Biochemist: The target is integration host factor: MNKSELASAVAEKAGVSASSAAEVITALQEVLSTQVAKGEKVTVPGFFSLERVERAERKGRNPQTGAEMTIPGGYAAKLSAGSALKAAAKG

The starting minibinder is: MSEEDFMLFAMAQSAYVVLPMNPYAEDLREQRDDWNIIFKVLEGSDNPILREMGKDLRRRFERKLKEAQ

Here is the predicted structure of the unmutated complex.
Amino acid sequence: MNKSELASAVAEKAGVSASSAAEVITALQEVLSTQVAKGEKVTVPGFFSLERVERAERKGRNPQTGAEMTIPGGYAAKLSAGSALKAAAKG
Amino acid sequence: MSEEDFMLFAMAQSAYVVLPMNPYAEDLREQRDDWNIIFKVLEGSDNPILREMGKDLRRRFERKLKEAQ
Repeated sequence: MNKSELASAVAEKAGVSASSAAEVITALQEVLSTQVAKGEKVTVPGFFSLERVERAERKGRNPQTGAEMTIPGGYAAKLSAGSALKAAAKG
Repeated sequence: MSEEDFMLFAMAQSAYVVLPMNPYAEDLREQRDDWNIIFKVLEGSDNPILREMGKDLRRRFERKLKEAQ
């Protein structure tokens, strides 16, 4: 499902125009991206959290050649499942 | 849209945002159990939009894991 298809489906369920649904989806993604980029943790209690994590430079292997390579350090994003979500998944 | 559906929708959008931000295969492998929980919950939803997002996110995660170092 692409973004346009998602926006149309959400619009139908919410009783809004497809363009309004698309704007909300875009805004949500931008807010999340901005918060993570700032190093702010985004938490939805019980469901999930997002946070920026920092990784140190390290050594690894190129999987295509087998040669040693340096894996650059930097920032990454981490998504974690919350306790209520984990309980729901167990069923 | 119910509050639960909205929270699951927000979770799915968060996953779409976060996945391309992690280039490290080791991190993705470590996080695999948490991601599978998210996929399972979405795929089990009564809401067909949430189910389709869960299936799509699972495909994207597995593809990303193959491409990451």

All structures and binding outcomes here are computed predictions, not measurements.

The first trial is Val17Ile + Ile49Asp. The binder's Val17, in helix 1, touches the target's Gln29, Leu32 and Ser33, and its Ile49, in helix 3, touches Ala9 and Val10. What happens?

Structural biologist: The variant is predicted to bind worse, with no reliable placement on the target. Aspartate probably suits that nonpolar patch poorly.

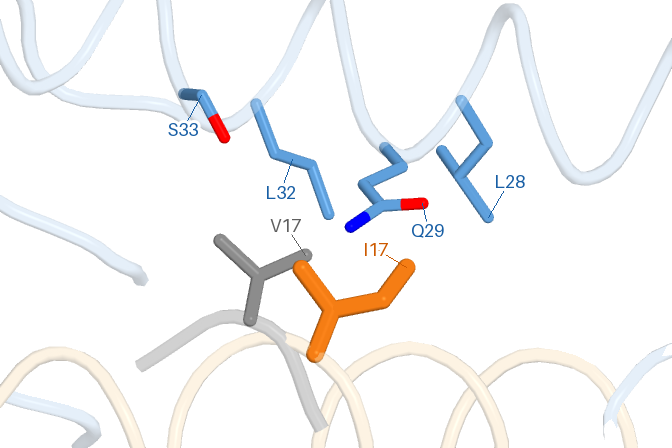
Val17Ile beside target Gln29, Leu32 and Ser33, with the old side chain gray, the new orange and target residues blue. Only one of the repeated predictions is pictured each time, with dashes for its possible hydrogen bonds; the discussion ignores those that don't recur across predictions.

Biochemist: And Ile38Val + Asp56Glu? Ile38 in helix 2 rests on target Leu79; Asp56 in helix 3 grazes Met1.

Structural biologist: Predicted affinity is about unchanged, so the start remains our template, the best design so far. Val38 only brushes target Leu79 and Leu85, and Glu56 has no lasting partner, suggesting some tolerance at both positions.

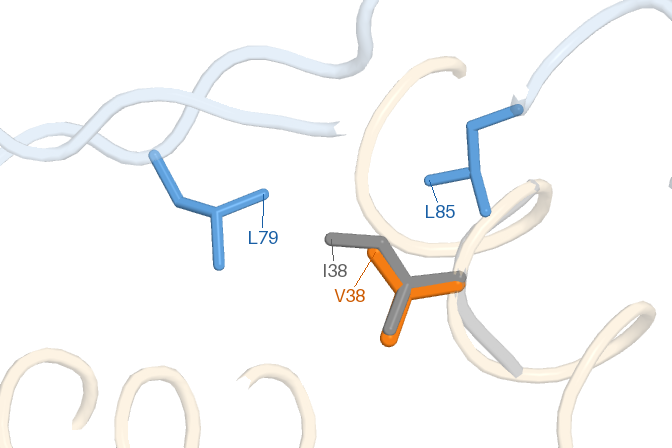
Ile38Val beside target Leu79 and Leu85.

Biochemist: What about Phe9Tyr + Gln13Ser in helix 1? Phe9 meets target Leu6, Val10, Ile25 and Leu28; Gln13 touches Leu28 and hydrogen-bonds to Gln29.

Structural biologist: The pair is expected to reduce affinity, and no dependable complex emerges. Burying tyrosine's hydroxyl may be costly, or serine may be too short.

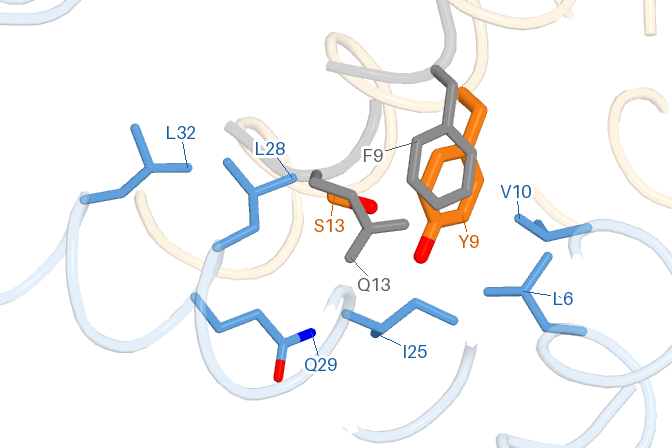
Phe9Tyr + Gln13Ser beside target Leu6, Val10, Ile25, Leu28 and Gln29.

Biochemist: In helix 2, Trp35Ile + Ile37Trp? Trp35 contacts target Leu79, and Ile37 contacts Ala81, Leu85, Lys86 and Ala89.

Structural biologist: This is predicted to bind far worse. Its placement is uncertain, but tryptophan at 37 could crowd the target's helix.

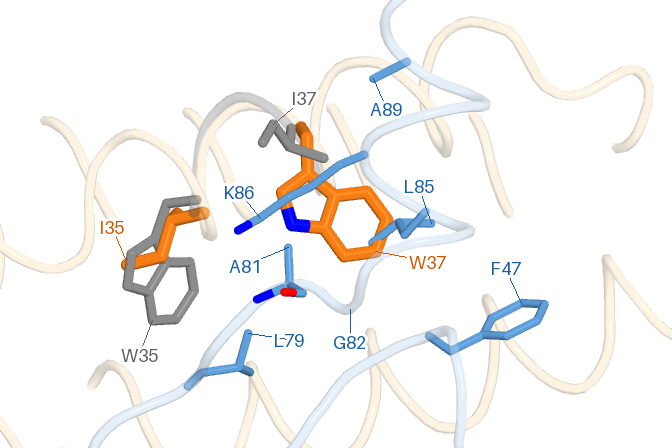
Trp35Ile + Ile37Trp laid onto the template's pose, near target Leu79, Ala81, Leu85 and Lys86.

Biochemist: Asp56Ser + Gln69Ile? Asp56 skims target Met1, and the binder's terminal Gln69 lies against target Met69.

Structural biologist: Binding is predicted to stay similar, so neither is kept. Ile69 shifts to target Ile71 and Pro72, perhaps an even trade, while Ser56 holds no steady contact.

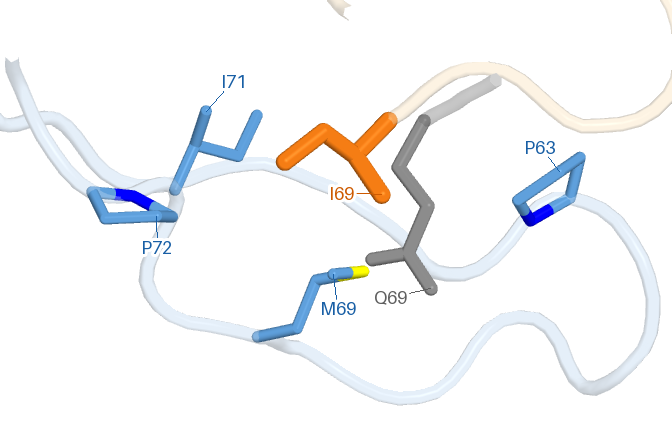
Gln69Ile beside target Met69, Ile71 and Pro72.

Biochemist: How about Met7Gln + Ala10Arg + Gln69Tyr? In helix 1, Met7 covers target Val44 and Phe47, and Ala10 just reaches Leu28, Leu32 and Phe48. Gln69 meets target Met69.

Structural biologist: They are expected to reduce affinity, leaving the binding geometry unresolved. A long, charged arginine plausibly fits badly among those hydrophobic residues.

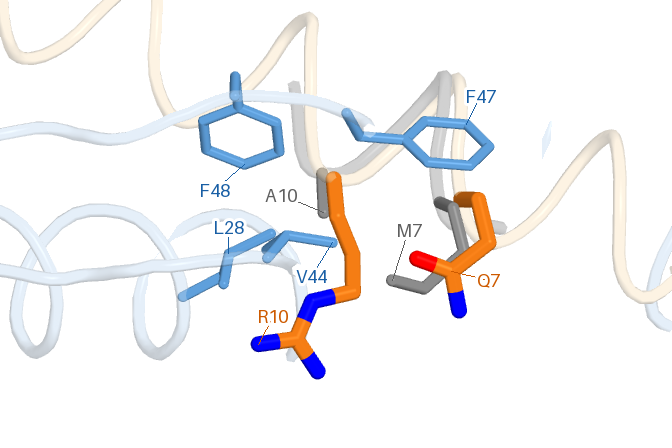
Met7Gln + Ala10Arg laid onto the template's pose, near target Leu28, Val44, Phe47 and Phe48.

Biochemist: Gln13His + Lys55Arg? Gln13 engages target Leu28 and Gln29; Lys55 in helix 3 has no regular partner.

Structural biologist: The design is predicted to bind worse and lacks a trustworthy pose. Histidine's rigid ring might not reproduce the amide's hydrogen bond.

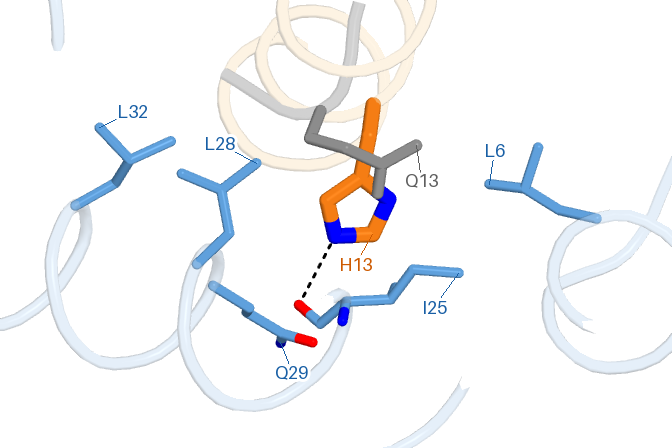
Gln13His beside target Leu28 and Gln29.

Biochemist: What of Asp34Asn + Val41Phe in helix 2? Asp34 hydrogen-bonds to the target's Ala81 backbone, and Val41 touches Leu85 and Ala89.

Structural biologist: Expected affinity hardly moves, and the template stays. Asn34 adds a bond to the target's Leu79 backbone and Phe41 also reaches Ala88, but losses elsewhere, including binder Lys40's packing against Ala89, may offset them.

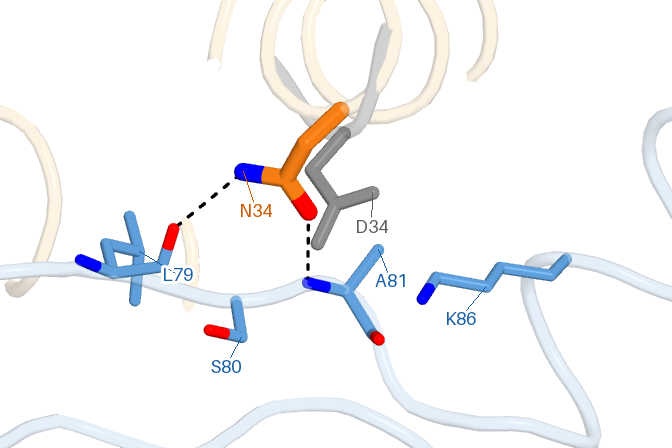
Asp34Asn beside target Leu79, Ser80 and Ala81.

Biochemist: Ala10Ile + Trp35Phe? Ala10 lightly touches target Leu28, Leu32 and Phe48, while Trp35 leans on Leu79.

Structural biologist: This is predicted to bind better and becomes the template. Ile10 packs against target Phe48, Phe35 keeps Leu79, and binder Gln31 gains a hydrogen bond to the target's Ala77 backbone. Isoleucine may fill hydrophobic space that alanine leaves empty, though either mutation could be responsible.

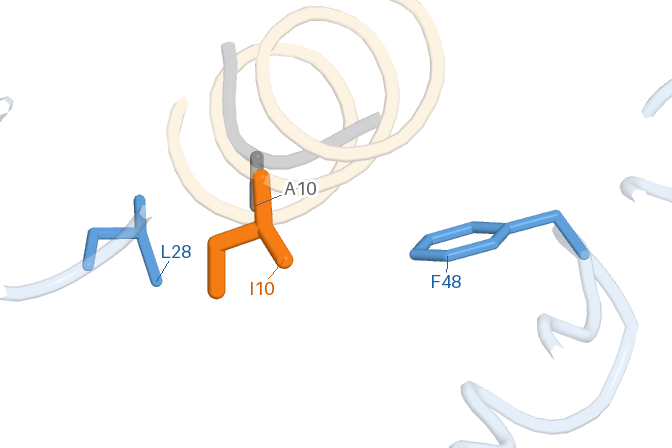
Ala10Ile beside target Leu28 and Phe48.

Biochemist: Next, Phe9Tyr + Ala15Val + Glu30Pro? Phe9 now contacts target Ile25 and Leu28, Ala15 in helix 1 grazes Leu79, and Glu30 in helix 2 forms a salt bridge with Arg55.

Structural biologist: That combination is expected to reduce affinity. Tyr9 touches target Leu6 and Ile25, Val15 still only grazes Leu79, and binder Ile10 loses Phe48. Proline removes the salt bridge and may also distort its helix.

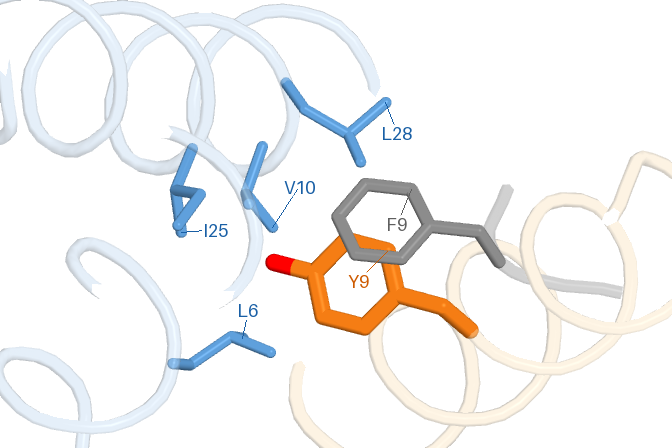
Phe9Tyr beside target Leu6, Val10, Ile25 and Leu28.

Biochemist: Tyr24Lys + Glu26Gln? Tyr24, in the loop after helix 1, lies on target Met69, Ile71 and Pro72; Glu26 in helix 2 touches Ile71.

Structural biologist: Worse binding is predicted. Lys24 scarcely reaches target Pro72, Gln26 only brushes Arg58, and binder Asp27 loses its salt bridge to that arginine. The target's nonpolar loop residues probably prefer a broad aromatic ring to lysine.

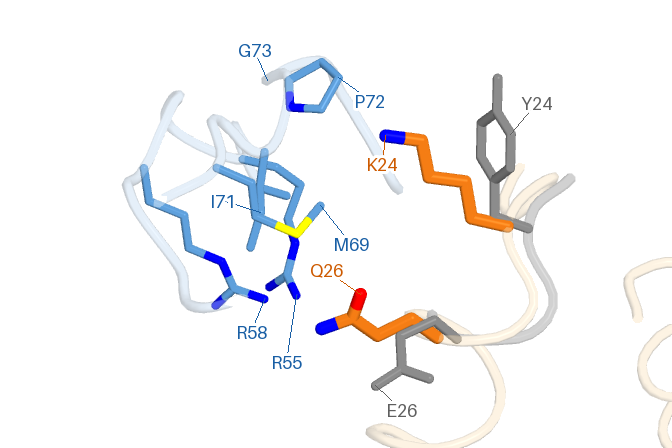
Tyr24Lys + Glu26Gln beside target Arg58, Met69, Ile71 and Pro72.

Biochemist: And Met7Lys + Gln13Asn? Met7 sits against target Val44 and Phe47; Gln13 touches Leu28 and bonds to Gln29.

Structural biologist: Together they are expected to enhance affinity, and both carry forward. Lys7 retains both contacts, presumably through its hydrocarbon stem. Asn13 keeps its contacts and adds packing against target Gln29, while binder Phe9 gains target Val10. The shorter amide may let helix 1 sit more snugly.

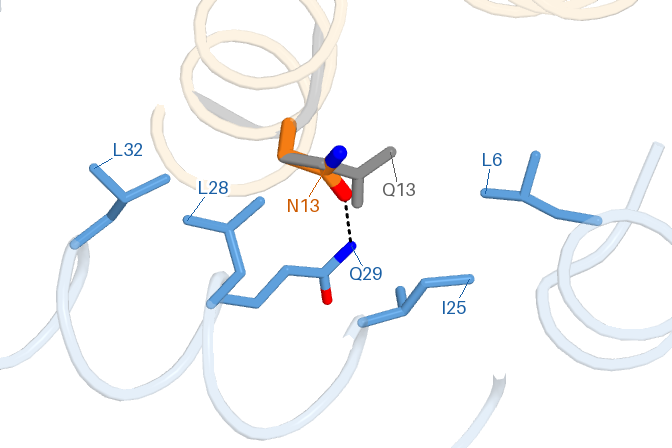
Gln13Asn beside target Leu28 and Gln29.

Biochemist: Ala15Ile + Arg29Lys + Phe35Trp? Ala15 skims target Leu79, Phe35 packs against it, and Arg29 in helix 2 brushes Pro63.

Structural biologist: The variant is predicted to bind far worse, with no credible bound arrangement. Earlier templates accommodate Trp35, so I suspect the bulkier Ile15, possibly competing with tryptophan for room.

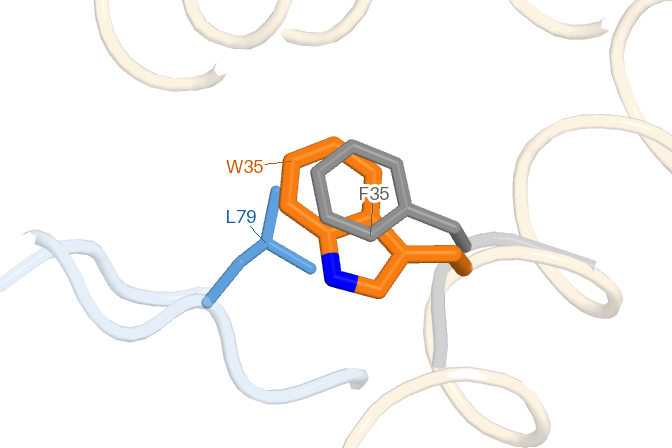
Phe35Trp beside target Leu79.

Biochemist: Within helix 1, Leu8Met + Asn13Glu + Val17Ile? Leu8 touches target Phe47, Asn13 meets Leu28 and Gln29, and Val17 meets Gln29, Leu32 and Ser33.

Structural biologist: These are expected to reduce affinity. Met8 keeps target Phe47, Glu13 still bonds to Gln29 but stops packing against it, and Ile17 loses Ser33. Larger residues at 13 and 17 may spoil the fit between helices.

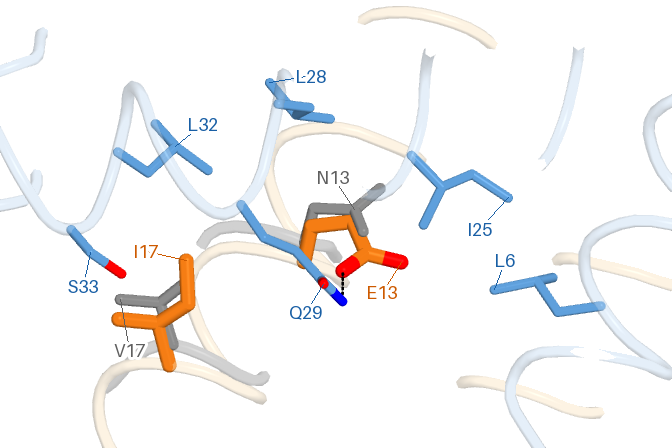
Asn13Glu + Val17Ile beside target Leu28, Gln29, Leu32 and Ser33.

Biochemist: In helix 3, Ile49Lys + Lys66Leu? Ile49 contacts target Ala9, Val10 and Lys13, and Lys66's backbone hydrogen-bonds to Gln64.

Structural biologist: Predicted binding is far worse. Lys49 retains only target Ala9, and Leu66 hardly meets Gln64. Lost hydrophobic packing and a positive charge near target Lys13 are plausible causes.

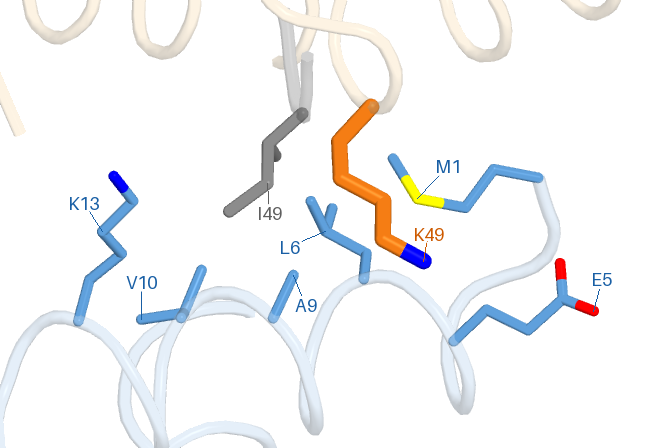
Ile49Lys beside target Ala9, Val10 and Lys13.

Biochemist: Glu4Arg + Ile37Thr + Ala68Pro? Glu4 in helix 1 touches target Phe47, Ile37 meets Ala81, Leu85 and Lys86, and Ala68 in the tail grazes Pro63 and Gln64.

Structural biologist: This set is predicted to bind better, giving a new template. Arg4 and Thr37 keep the same partners, Pro68 settles against target Gln64, and binder Gln69 gains target Pro63 and Met69. Proline may steady the tail, although its effect isn't isolated.

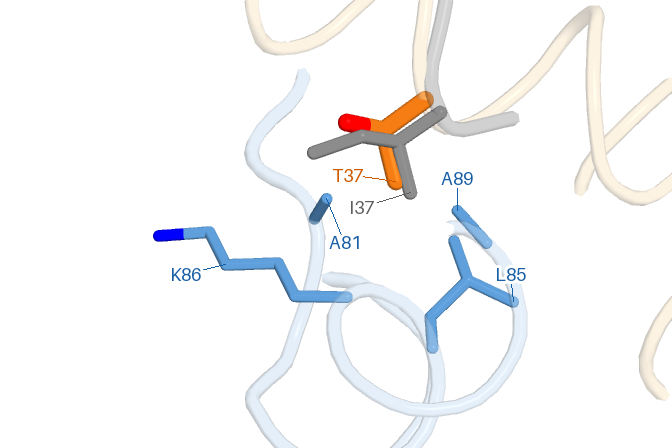
Ile37Thr beside target Ala81, Leu85 and Lys86.

Biochemist: What about Asn13Glu + Pro68Ala? Asn13 contacts target Leu28 and Gln29, and Pro68 contacts Gln64.

Structural biologist: The pair is expected to reduce affinity. Glu13 again keeps the hydrogen bond to target Gln29 without the packing, and binder Phe9 loses Val10. Ala68 bonds through its backbone to target Gln64, while binder Gln69 loses Pro63. Looser packing at either site could explain it.

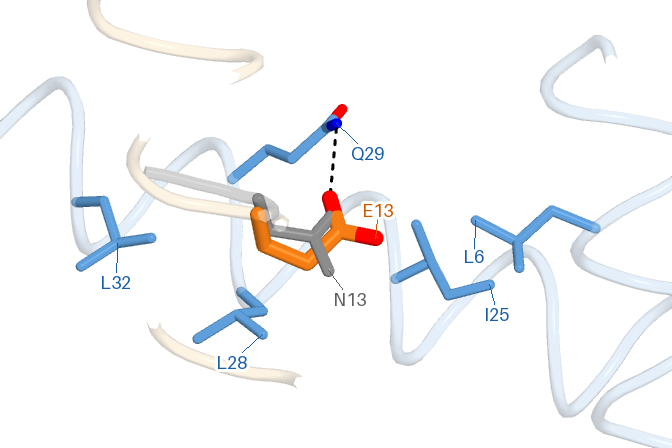
Asn13Glu beside target Leu28 and Gln29.

Biochemist: Which design comes out best?

Structural biologist: The one carrying Glu4Arg + Met7Lys + Ala10Ile + Gln13Asn + Trp35Phe + Ile37Thr + Ala68Pro. It is predicted to bind far better than the start, with a confidently modelled interface.

Its sequence is: MSERDFKLFIMANSAYVVLPMNPYAEDLREQRDDFNTIFKVLEGSDNPILREMGKDLRRRFERKLKEPQ

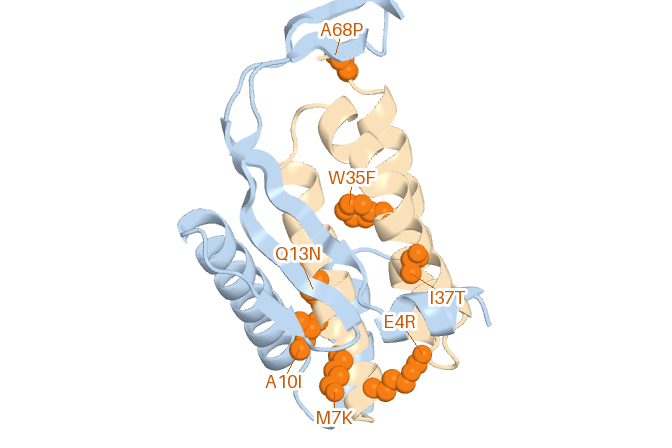
The final complex, with the target pale blue, the binder pale orange and side chains that differ from the start as orange spheres.

Biochemist: So what does this target want from a binder?

Structural biologist: The predictions favor a broad hydrophobic face. In helix 1, Phe9 meets target Val10, Ile25 and Leu28, Ile10 and Met11 cover Phe48, and Val17, Val18 and Met21 extend the strip. In helix 2, Phe35 and Ile38 cover target Leu79, and in helix 3, Ile49 covers Ala9 and Val10.

Around that face, they favor a short amide at 13 for target Gln29, an aromatic at 24 for the loop around Ile71, acids at 27 and 30 for the Arg55 and Arg58 patch, and hydrogen bonds from 22, 31 and 34 to the target's backbone. A compact residue at 37 and proline at 68 also appear to suit.

They disfavor designs with charge at 10 or 49, tyrosine at 9, glutamate at 13, lysine at 24, proline at 30, or extra bulk at 15 or 37. Because the mutations come in groups, each single-position preference remains an inference.